Substitutions in a minibinder against a Sorangium DUF309 domain-containing protein

Target, the DUF309 domain-containing protein from Sorangium: MRSPDPELDAIVQSGLEAYSAGLFFEAHERWEVGWREERHPARKAFLQGLILVAAAMHKLTRMKSPSGAVRLLRKAHARLEGVPEGMGGLKVGLLSDDVLRAASAIERRAREGETERDASVLPRMELAGEGASSAPGGARPGA

Starting minibinder: QPSLFFFNEVLADVPPARLSPELRRARREYERARREFRRLARAAGRGAEVTEEDFDDFLGELARR

A model of the two together, with the target as the first chain:
Amino acid sequence: MRSPDPELDAIVQSGLEAYSAGLFFEAHERWEVGWREERHPARKAFLQGLILVAAAMHKLTRMKSPSGAVRLLRKAHARLEGVPEGMGGLKVGLLSDDVLRAASAIERRAREGETERDASVLPRMELAGEGASSAPGGARPGA
Amino acid sequence: QPSLFFFNEVLADVPPARLSPELRRARREYERARREFRRLARAAGRGAEVTEEDFDDFLGELARR
């Protein structure tokens, strides 16, 4: 997929800023602006997936509900399954895999008597195109 | 104040007694949306086949108004 839609990309990046700062309710609000007005089914499902990830992390970190967070992450994964790769400038497949990994990690930690709200279970959202991390030398180990 | 979608996913399992007055208003709006969705699904002959994904889409349609 490739959809050079700068409005969608801007909405995604706006919420990603809040999401990366751990402000999950704010990330949800920023993404919901686009979701509310979006009419294209795939783009709407994509934004809903992002919103559900933010909602899950809010449920985990602010409401201390690992089971609620897991349920929401699995719902987010279902929304992302049909979304074309590169939507919103993100590596959608990697996000989808990471969402499942996060859900499993949260579930295992809750079962072991530990509840951890930390960045290690935070689903990672990586940019697809030139990639946010593909600085000019990203492949060079430095000579 | 939360949107209907956020309420559906995050707050619907919170006991009403623990909701602020603002959140109780949001809960009433949410319950109205659930009832309207069910009514529309039955009118379309799809009452048994609707999913949570369909309800989420419905909430998105409501928010556009």

All structures here were computed, and every effect on binding is a prediction drawn from the modelled interface rather than a measurement.

Trial 1. Combining F5I, F6N and A63D gave a large predicted loss. In the starting binder, Phe5 of the first helix lay against target Trp35, Gln48 and Ile51, and Phe6 against Phe25, His28 and His58. Ala63, in the binder's third helix, touched target Arg36. The variant could not be placed reliably, perhaps because both rings were gone, although no substitution was tested alone.

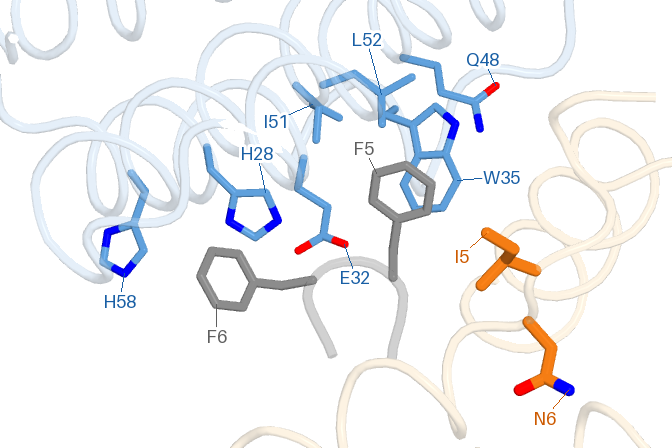
F5I and F6N overlaid on the earlier pose near target His28, Trp35, Ile51 and His58, with old side chains gray, new ones orange and target residues blue. Each close-up shows one of several predicted models, with close polar atoms joined by dashes; a bond that most other predictions lack is treated as absent in the text.

Trial 2. E52A, in the binder's third helix, brought a large predicted loss and left the binding mode uncertain. Glu52 had made no consistent contact with the target, so the contacts did not explain the result.

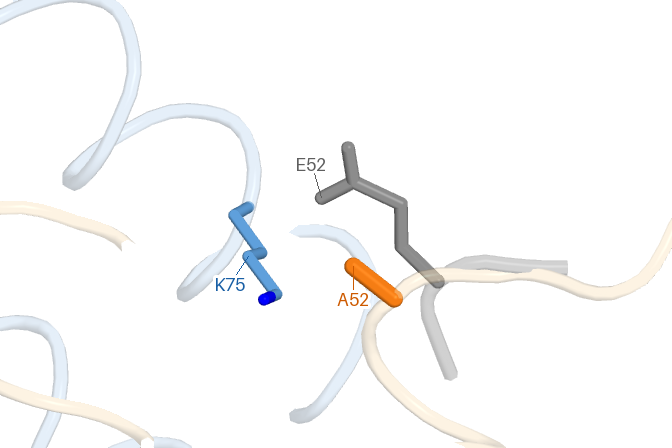
E52A overlaid on the earlier pose, with target Lys75.

Trial 3. F6W produced a large predicted gain. Binder Trp6 kept the phenylalanine's contacts with target Phe25, His28 and His58 and also reached Ala55. The broader indole ring probably covered this aromatic patch more fully while retaining a flat face for packing. This variant became the parent sequence.

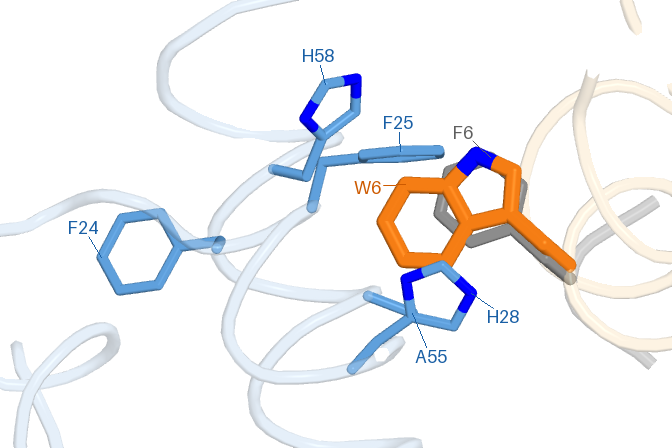
F6W among target Phe25, His28, Ala55 and His58.

Trial 4. Together, E9L, R38L and E53Q yielded a predicted gain. In the binder's first helix, Glu9 had paired with target Lys75 while lying against Leu52 and Leu72. Leu9 gave up the salt bridge, kept the leucine contacts and added Ala55, a plausible fit for such nonpolar surroundings. Binder Gln53, in the third helix, still rested on target Arg79 and now hydrogen-bonded to it and to Gln48. Position 38, in the second helix, had no lasting target contact before or after.

Elsewhere, binder Glu52 and Glu61 formed salt bridges with target Lys75 and Arg39, respectively, and Trp6 reached Ala54, while Asp56 lost its bridge to Arg79. The credit could not be divided, and all three substitutions entered the parent sequence.

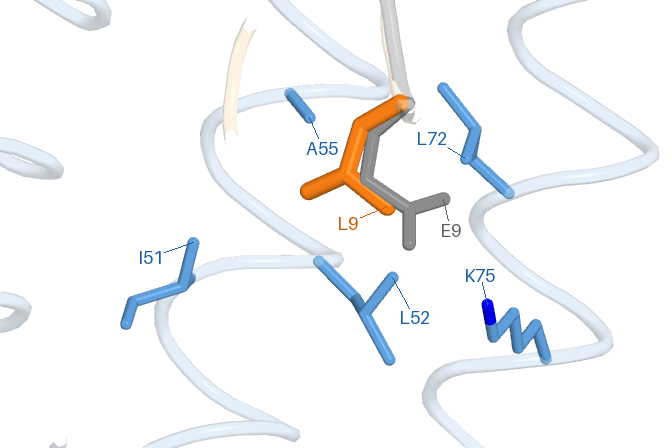
E9L beside target Leu52, Ala55, Leu72 and Lys75.

Trial 5. E52K, Q53Y and G60S, all in the binder's third helix, led to a large predicted loss, with no dependable pose. Lys52 put a positive charge where glutamate had paired with target Lys75, and Tyr53 replaced the amide that had bonded to Gln48 and Arg79. Gly60 had only grazed target Trp35 and Arg36. Charge repulsion was one possible contributor.

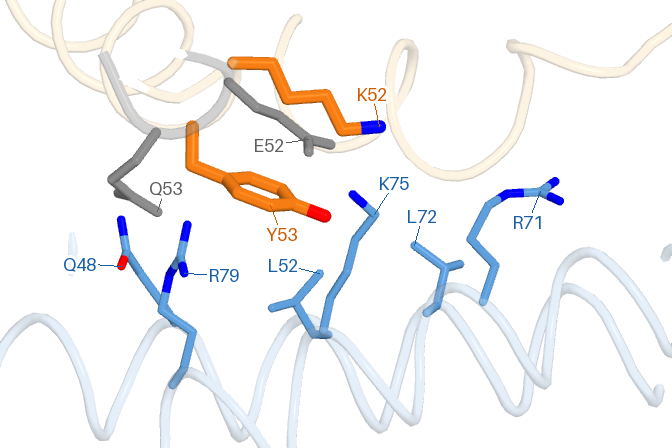
Q53Y and E52K near target Gln48, Lys75 and Arg79.

Trial 6. For D13Y, the result was a large predicted loss. Asp13, in the loop after the binder's first helix, had formed a salt bridge with target Lys59. With tyrosine there, no convincing complex emerged, suggesting that this site suited a small acid better than a bulky neutral ring.

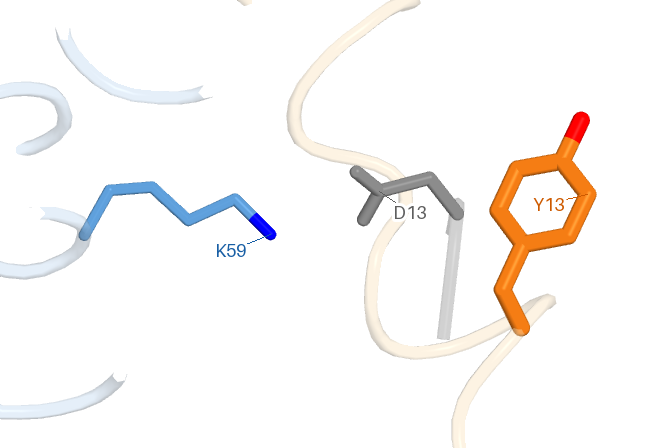
D13Y overlaid on the earlier pose, with target Lys59.

Trial 7. R64M caused a predicted loss. Near the end of the binder's third helix, Arg64 had lain against target Arg36, Glu37 and Arg39 and formed a salt bridge with Glu37. Met64 touched only Arg36. Arginine's reach and polar tip apparently outweighed the cost of sitting near the like charge of Arg39.

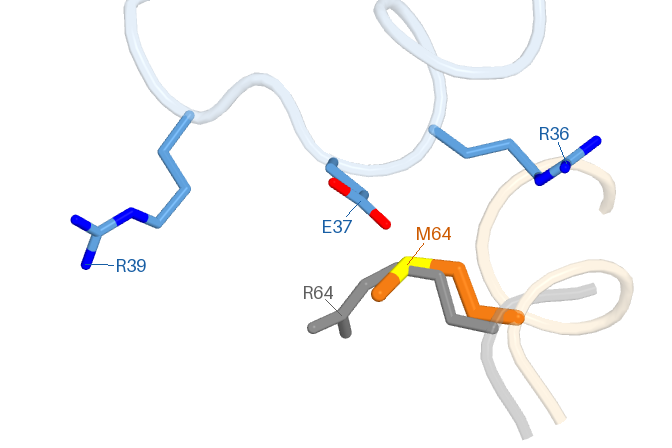
R64M beside target Arg36, Glu37 and Arg39.

Trial 8. Reverting with W6F gave a predicted loss. Binder Phe6 still met target Phe25, His28, Ala55 and His58 but no longer Ala54, and the salt bridges from binder Glu61 and Arg64 disappeared. Tryptophan had now outperformed phenylalanine in two backgrounds, which supported a preference for the larger ring. The parent sequence kept Trp6.

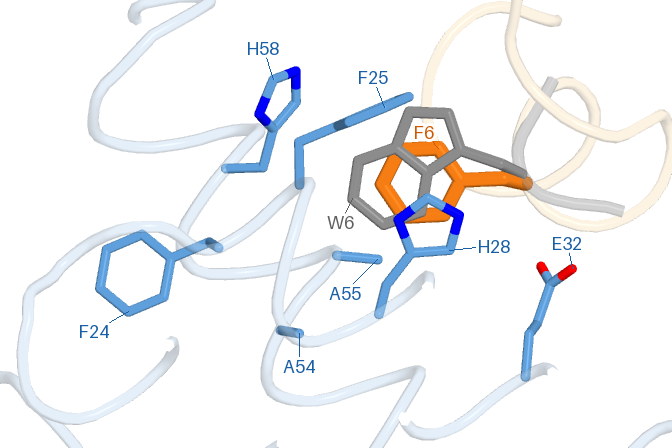
W6F among target Phe25, His28, Ala54, Ala55 and His58.

Trial 9. A combination of D13T, E52W and D56W ended in a large predicted loss and an unresolved pose. Each substitution removed a binder acid: Asp13 had paired with target Lys59, while Glu52 and Asp56 had shared Lys75, with Asp56 also hydrogen-bonding to Gln48. Lost charge pairing, added bulk or both could have been responsible.

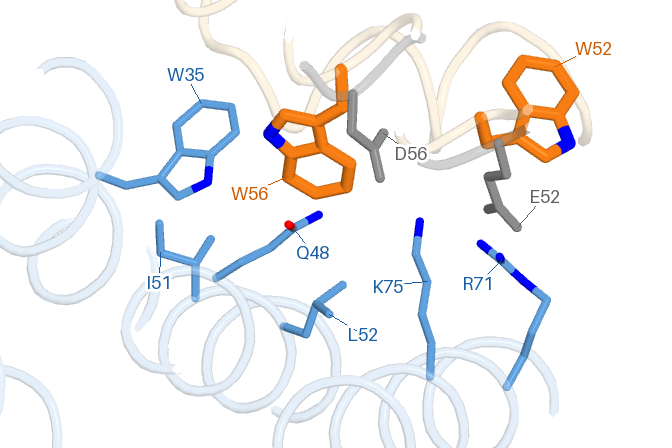
E52W and D56W overlaid on the earlier pose near target Gln48, Leu52 and Lys75.

Trial 10. S3L, G60Q and E61W resulted in a large predicted loss. In the binder's opening loop, Leu3 touched target Phe25 in place of serine's hydrogen bond to Glu32. Trp61 surrendered the bridge to target Arg39 and found no stable partner. Gln60 packed against target Trp35, Arg36 and Lys44, hydrogen-bonding to Lys44 and the backbone of Trp35 and Glu38.

Binder Asp56 and Asp57 also gained salt bridges, but Phe5 and Asp56 lost contacts with target Gln48, and Trp6 with Ala54. The new interactions seemingly did not make up for disturbing the established ones.

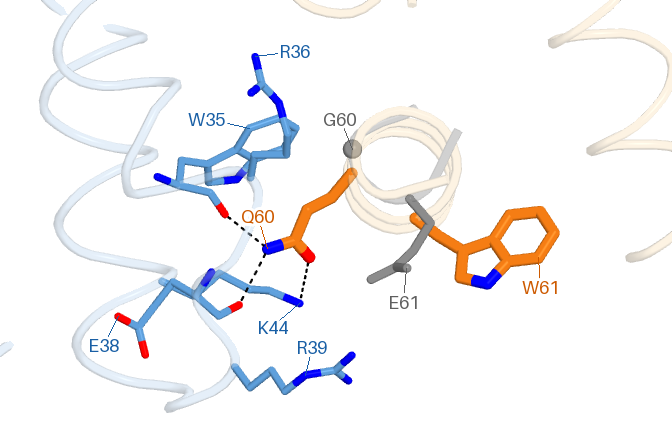
G60Q and E61W near target Trp35, Arg36, Glu38, Arg39 and Lys44.

Trial 11. With W6L, E52Q and A63Q came a large predicted loss, and the binder's position was left in doubt. Leu6 removed the ring from the target's Phe25, His28 and His58 patch, Gln52 removed a charge facing Lys75, and Gln63 enlarged the side chain beside Arg36. Earlier single substitutions pointed to positions 6 and 52 as likely causes.

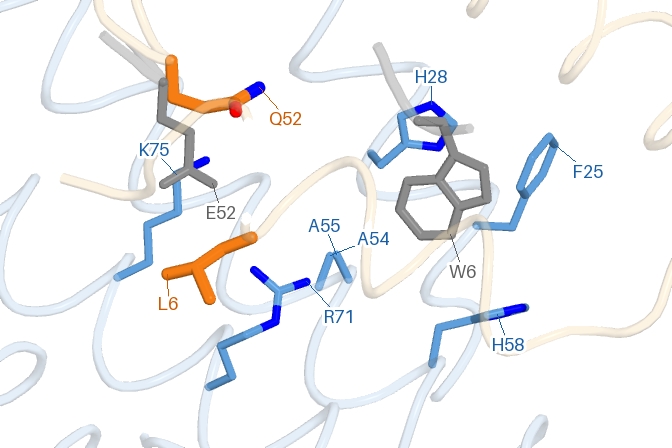
W6L and E52Q overlaid on the earlier pose near target Phe25, His28, His58 and Lys75.

Trial 12. L9V, D57P and R64T gave a large predicted loss, without a credible pose. Valine shortened the binder side chain facing target Leu52, Ala55 and Leu72, and threonine replaced the arginine spanning Arg36, Glu37 and Arg39. Binder Asp57 had scarcely touched target Lys44, but a proline there may have distorted the third helix.

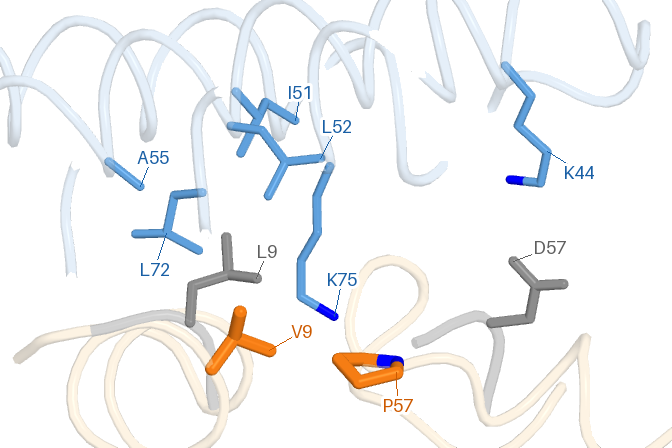
L9V and D57P near target Lys44, Leu52, Ala55 and Leu72.

Trial 13. L9I, D57M and E61D left predicted binding essentially unchanged. Binder Ile9 held target Leu52 and Ala55 but missed Leu72, Met57 settled against Lys44, and the shorter Asp61 lost the bridge to Arg39. The contact of binder Trp6 with Ala54 and the bridge from Arg64 to Glu37 also lapsed. These contacts were either dispensable or offset by the new packing, and the parent sequence was retained.

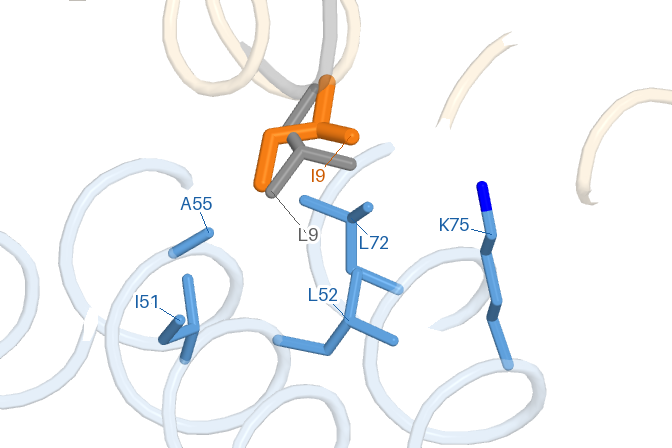
L9I beside target Leu52, Ala55 and Leu72.

Trial 14. From A26L, E49D and A63M came a predicted gain. Where binder Ala63 had touched only target Arg36, the long, flexible Met63 also reached Glu32 and Trp35. Position 26, in the second helix, and position 49, in a loop, had no persistent target contacts in either form. Binder Pro2 gained contact with target Phe25, while Trp6 lost Ala54 and Arg64 lost its bridge to Glu37. Methionine's packing was the most visible explanation, though it was not isolated. All three substitutions joined the parent sequence.

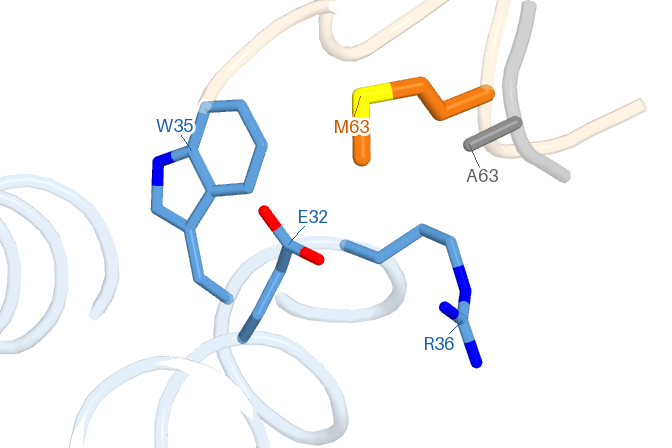
A63M beside target Glu32, Trp35 and Arg36.

Trial 15. Introducing L9F, D56L and R64V produced a predicted loss. Binder Phe9 traded target Ala55 for Ile51, while neighbouring Phe5 lost Ile51 and Gln48 and met Glu32 instead, hinting at crowding. Leu56 could keep neither the hydrogen bond to target Gln48 nor the bridge to Lys75. Val64 still touched target Arg36 but lost the hydrogen bond to its backbone and the contact with Arg39. Binder Met63 also slipped off Trp35.

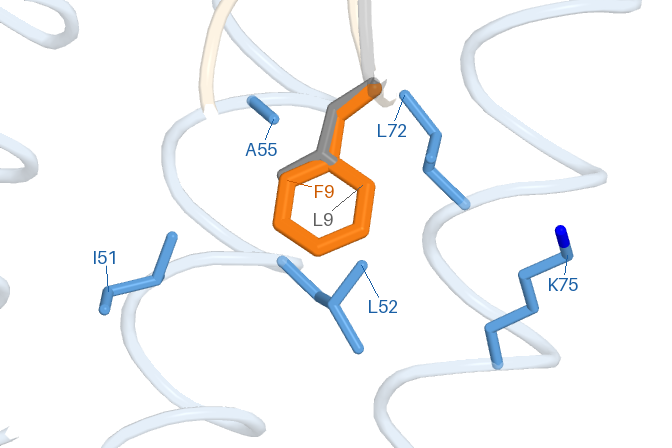
L9F among target Ile51, Leu52, Ala55 and Leu72.

Trial 16. On its own, S3M caused a large predicted loss, and no trustworthy pose was found. Binder Ser3 had hydrogen-bonded to target Glu32. Like the leucine tried earlier, methionine was larger and lacked a hydroxyl, so this loop position probably needed a small hydrogen-bond donor.

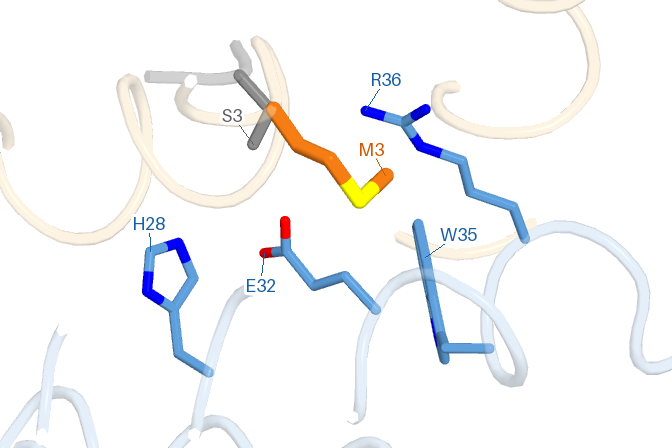
S3M near target His28, Glu32, Trp35 and Arg36.

Trial 17. S3L, W6Y and V10D together brought a large predicted loss and no settled binding mode. The binder again lost its hydroxyl beside target Glu32, and its ring at position 6 shrank. Val10, in the first helix, had packed against target Ala55 and Met63, with a backbone hydrogen bond to Lys59. Aspartate would plausibly suit that nonpolar contact poorly, but its effect could not be separated.

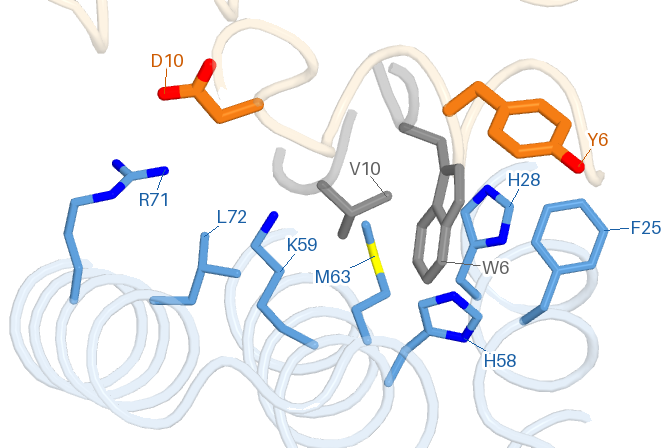
V10D and W6Y overlaid on the earlier pose near target Phe25, His58, Lys59 and Met63.

Trial 18. E52D, D57E and G60N gave a predicted loss. The shorter binder Asp52 only brushed target Lys75, where glutamate had formed a salt bridge. Glu57 gained a bridge to target Lys44 and Asn60 packed against Trp35, but these did not compensate. Length may therefore have mattered alongside charge at position 52.

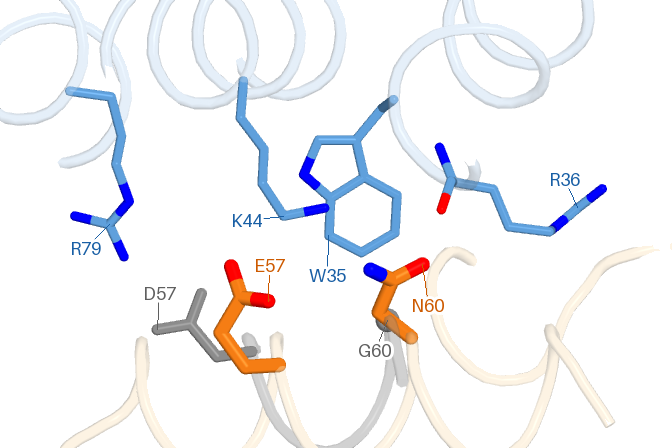
G60N and D57E near target Trp35, Arg36, Lys44 and Arg79.

The best design overall was the parent sequence from trial 14, carrying F6W, E9L, A26L, R38L, E49D, E53Q and A63M. It had a confidently modelled interface and a large predicted gain over the start.

Final minibinder: QPSLFWFNLVLADVPPARLSPELRRLRREYERARREFLRLARAAGRGADVTEQDFDDFLGELMRR

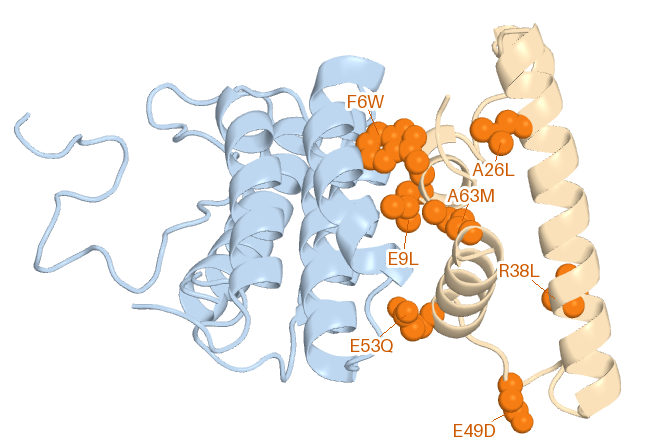
The final complex, with the target pale blue, the binder pale orange and side chains that differ from the start as orange spheres.

For this target, the predictions favored a nonpolar face on the binder's first helix. The clearest preference was for tryptophan at position 6, against target Phe25, His28 and His58. Around it, the best design kept Phe5 against target Trp35 and Ile51, Leu9 against Leu52, Ala55 and Leu72, and Val10 against Ala55 and Met63. Isoleucine appeared tolerable at position 9.

Around that core, the predictions favored matched polar partners: binder Ser3 for target Glu32, Asp13 for Lys59, Glu52 and Asp56 for Lys75, and Gln53 for Gln48 and Arg79. Long side chains suited the end of the third helix, with binder Met63 over target Trp35 and Arg64 along Arg36. Support for Leu9, Gln53 and Met63 came only from combined substitutions.

The predictions argued against shrinking Trp6, putting bulky nonpolar residues at position 3, or replacing Asp13, Glu52 or Arg64. Variants that removed Asp56, enlarged Gly60 or put proline in the third helix also gave predicted losses, though always alongside other substitutions.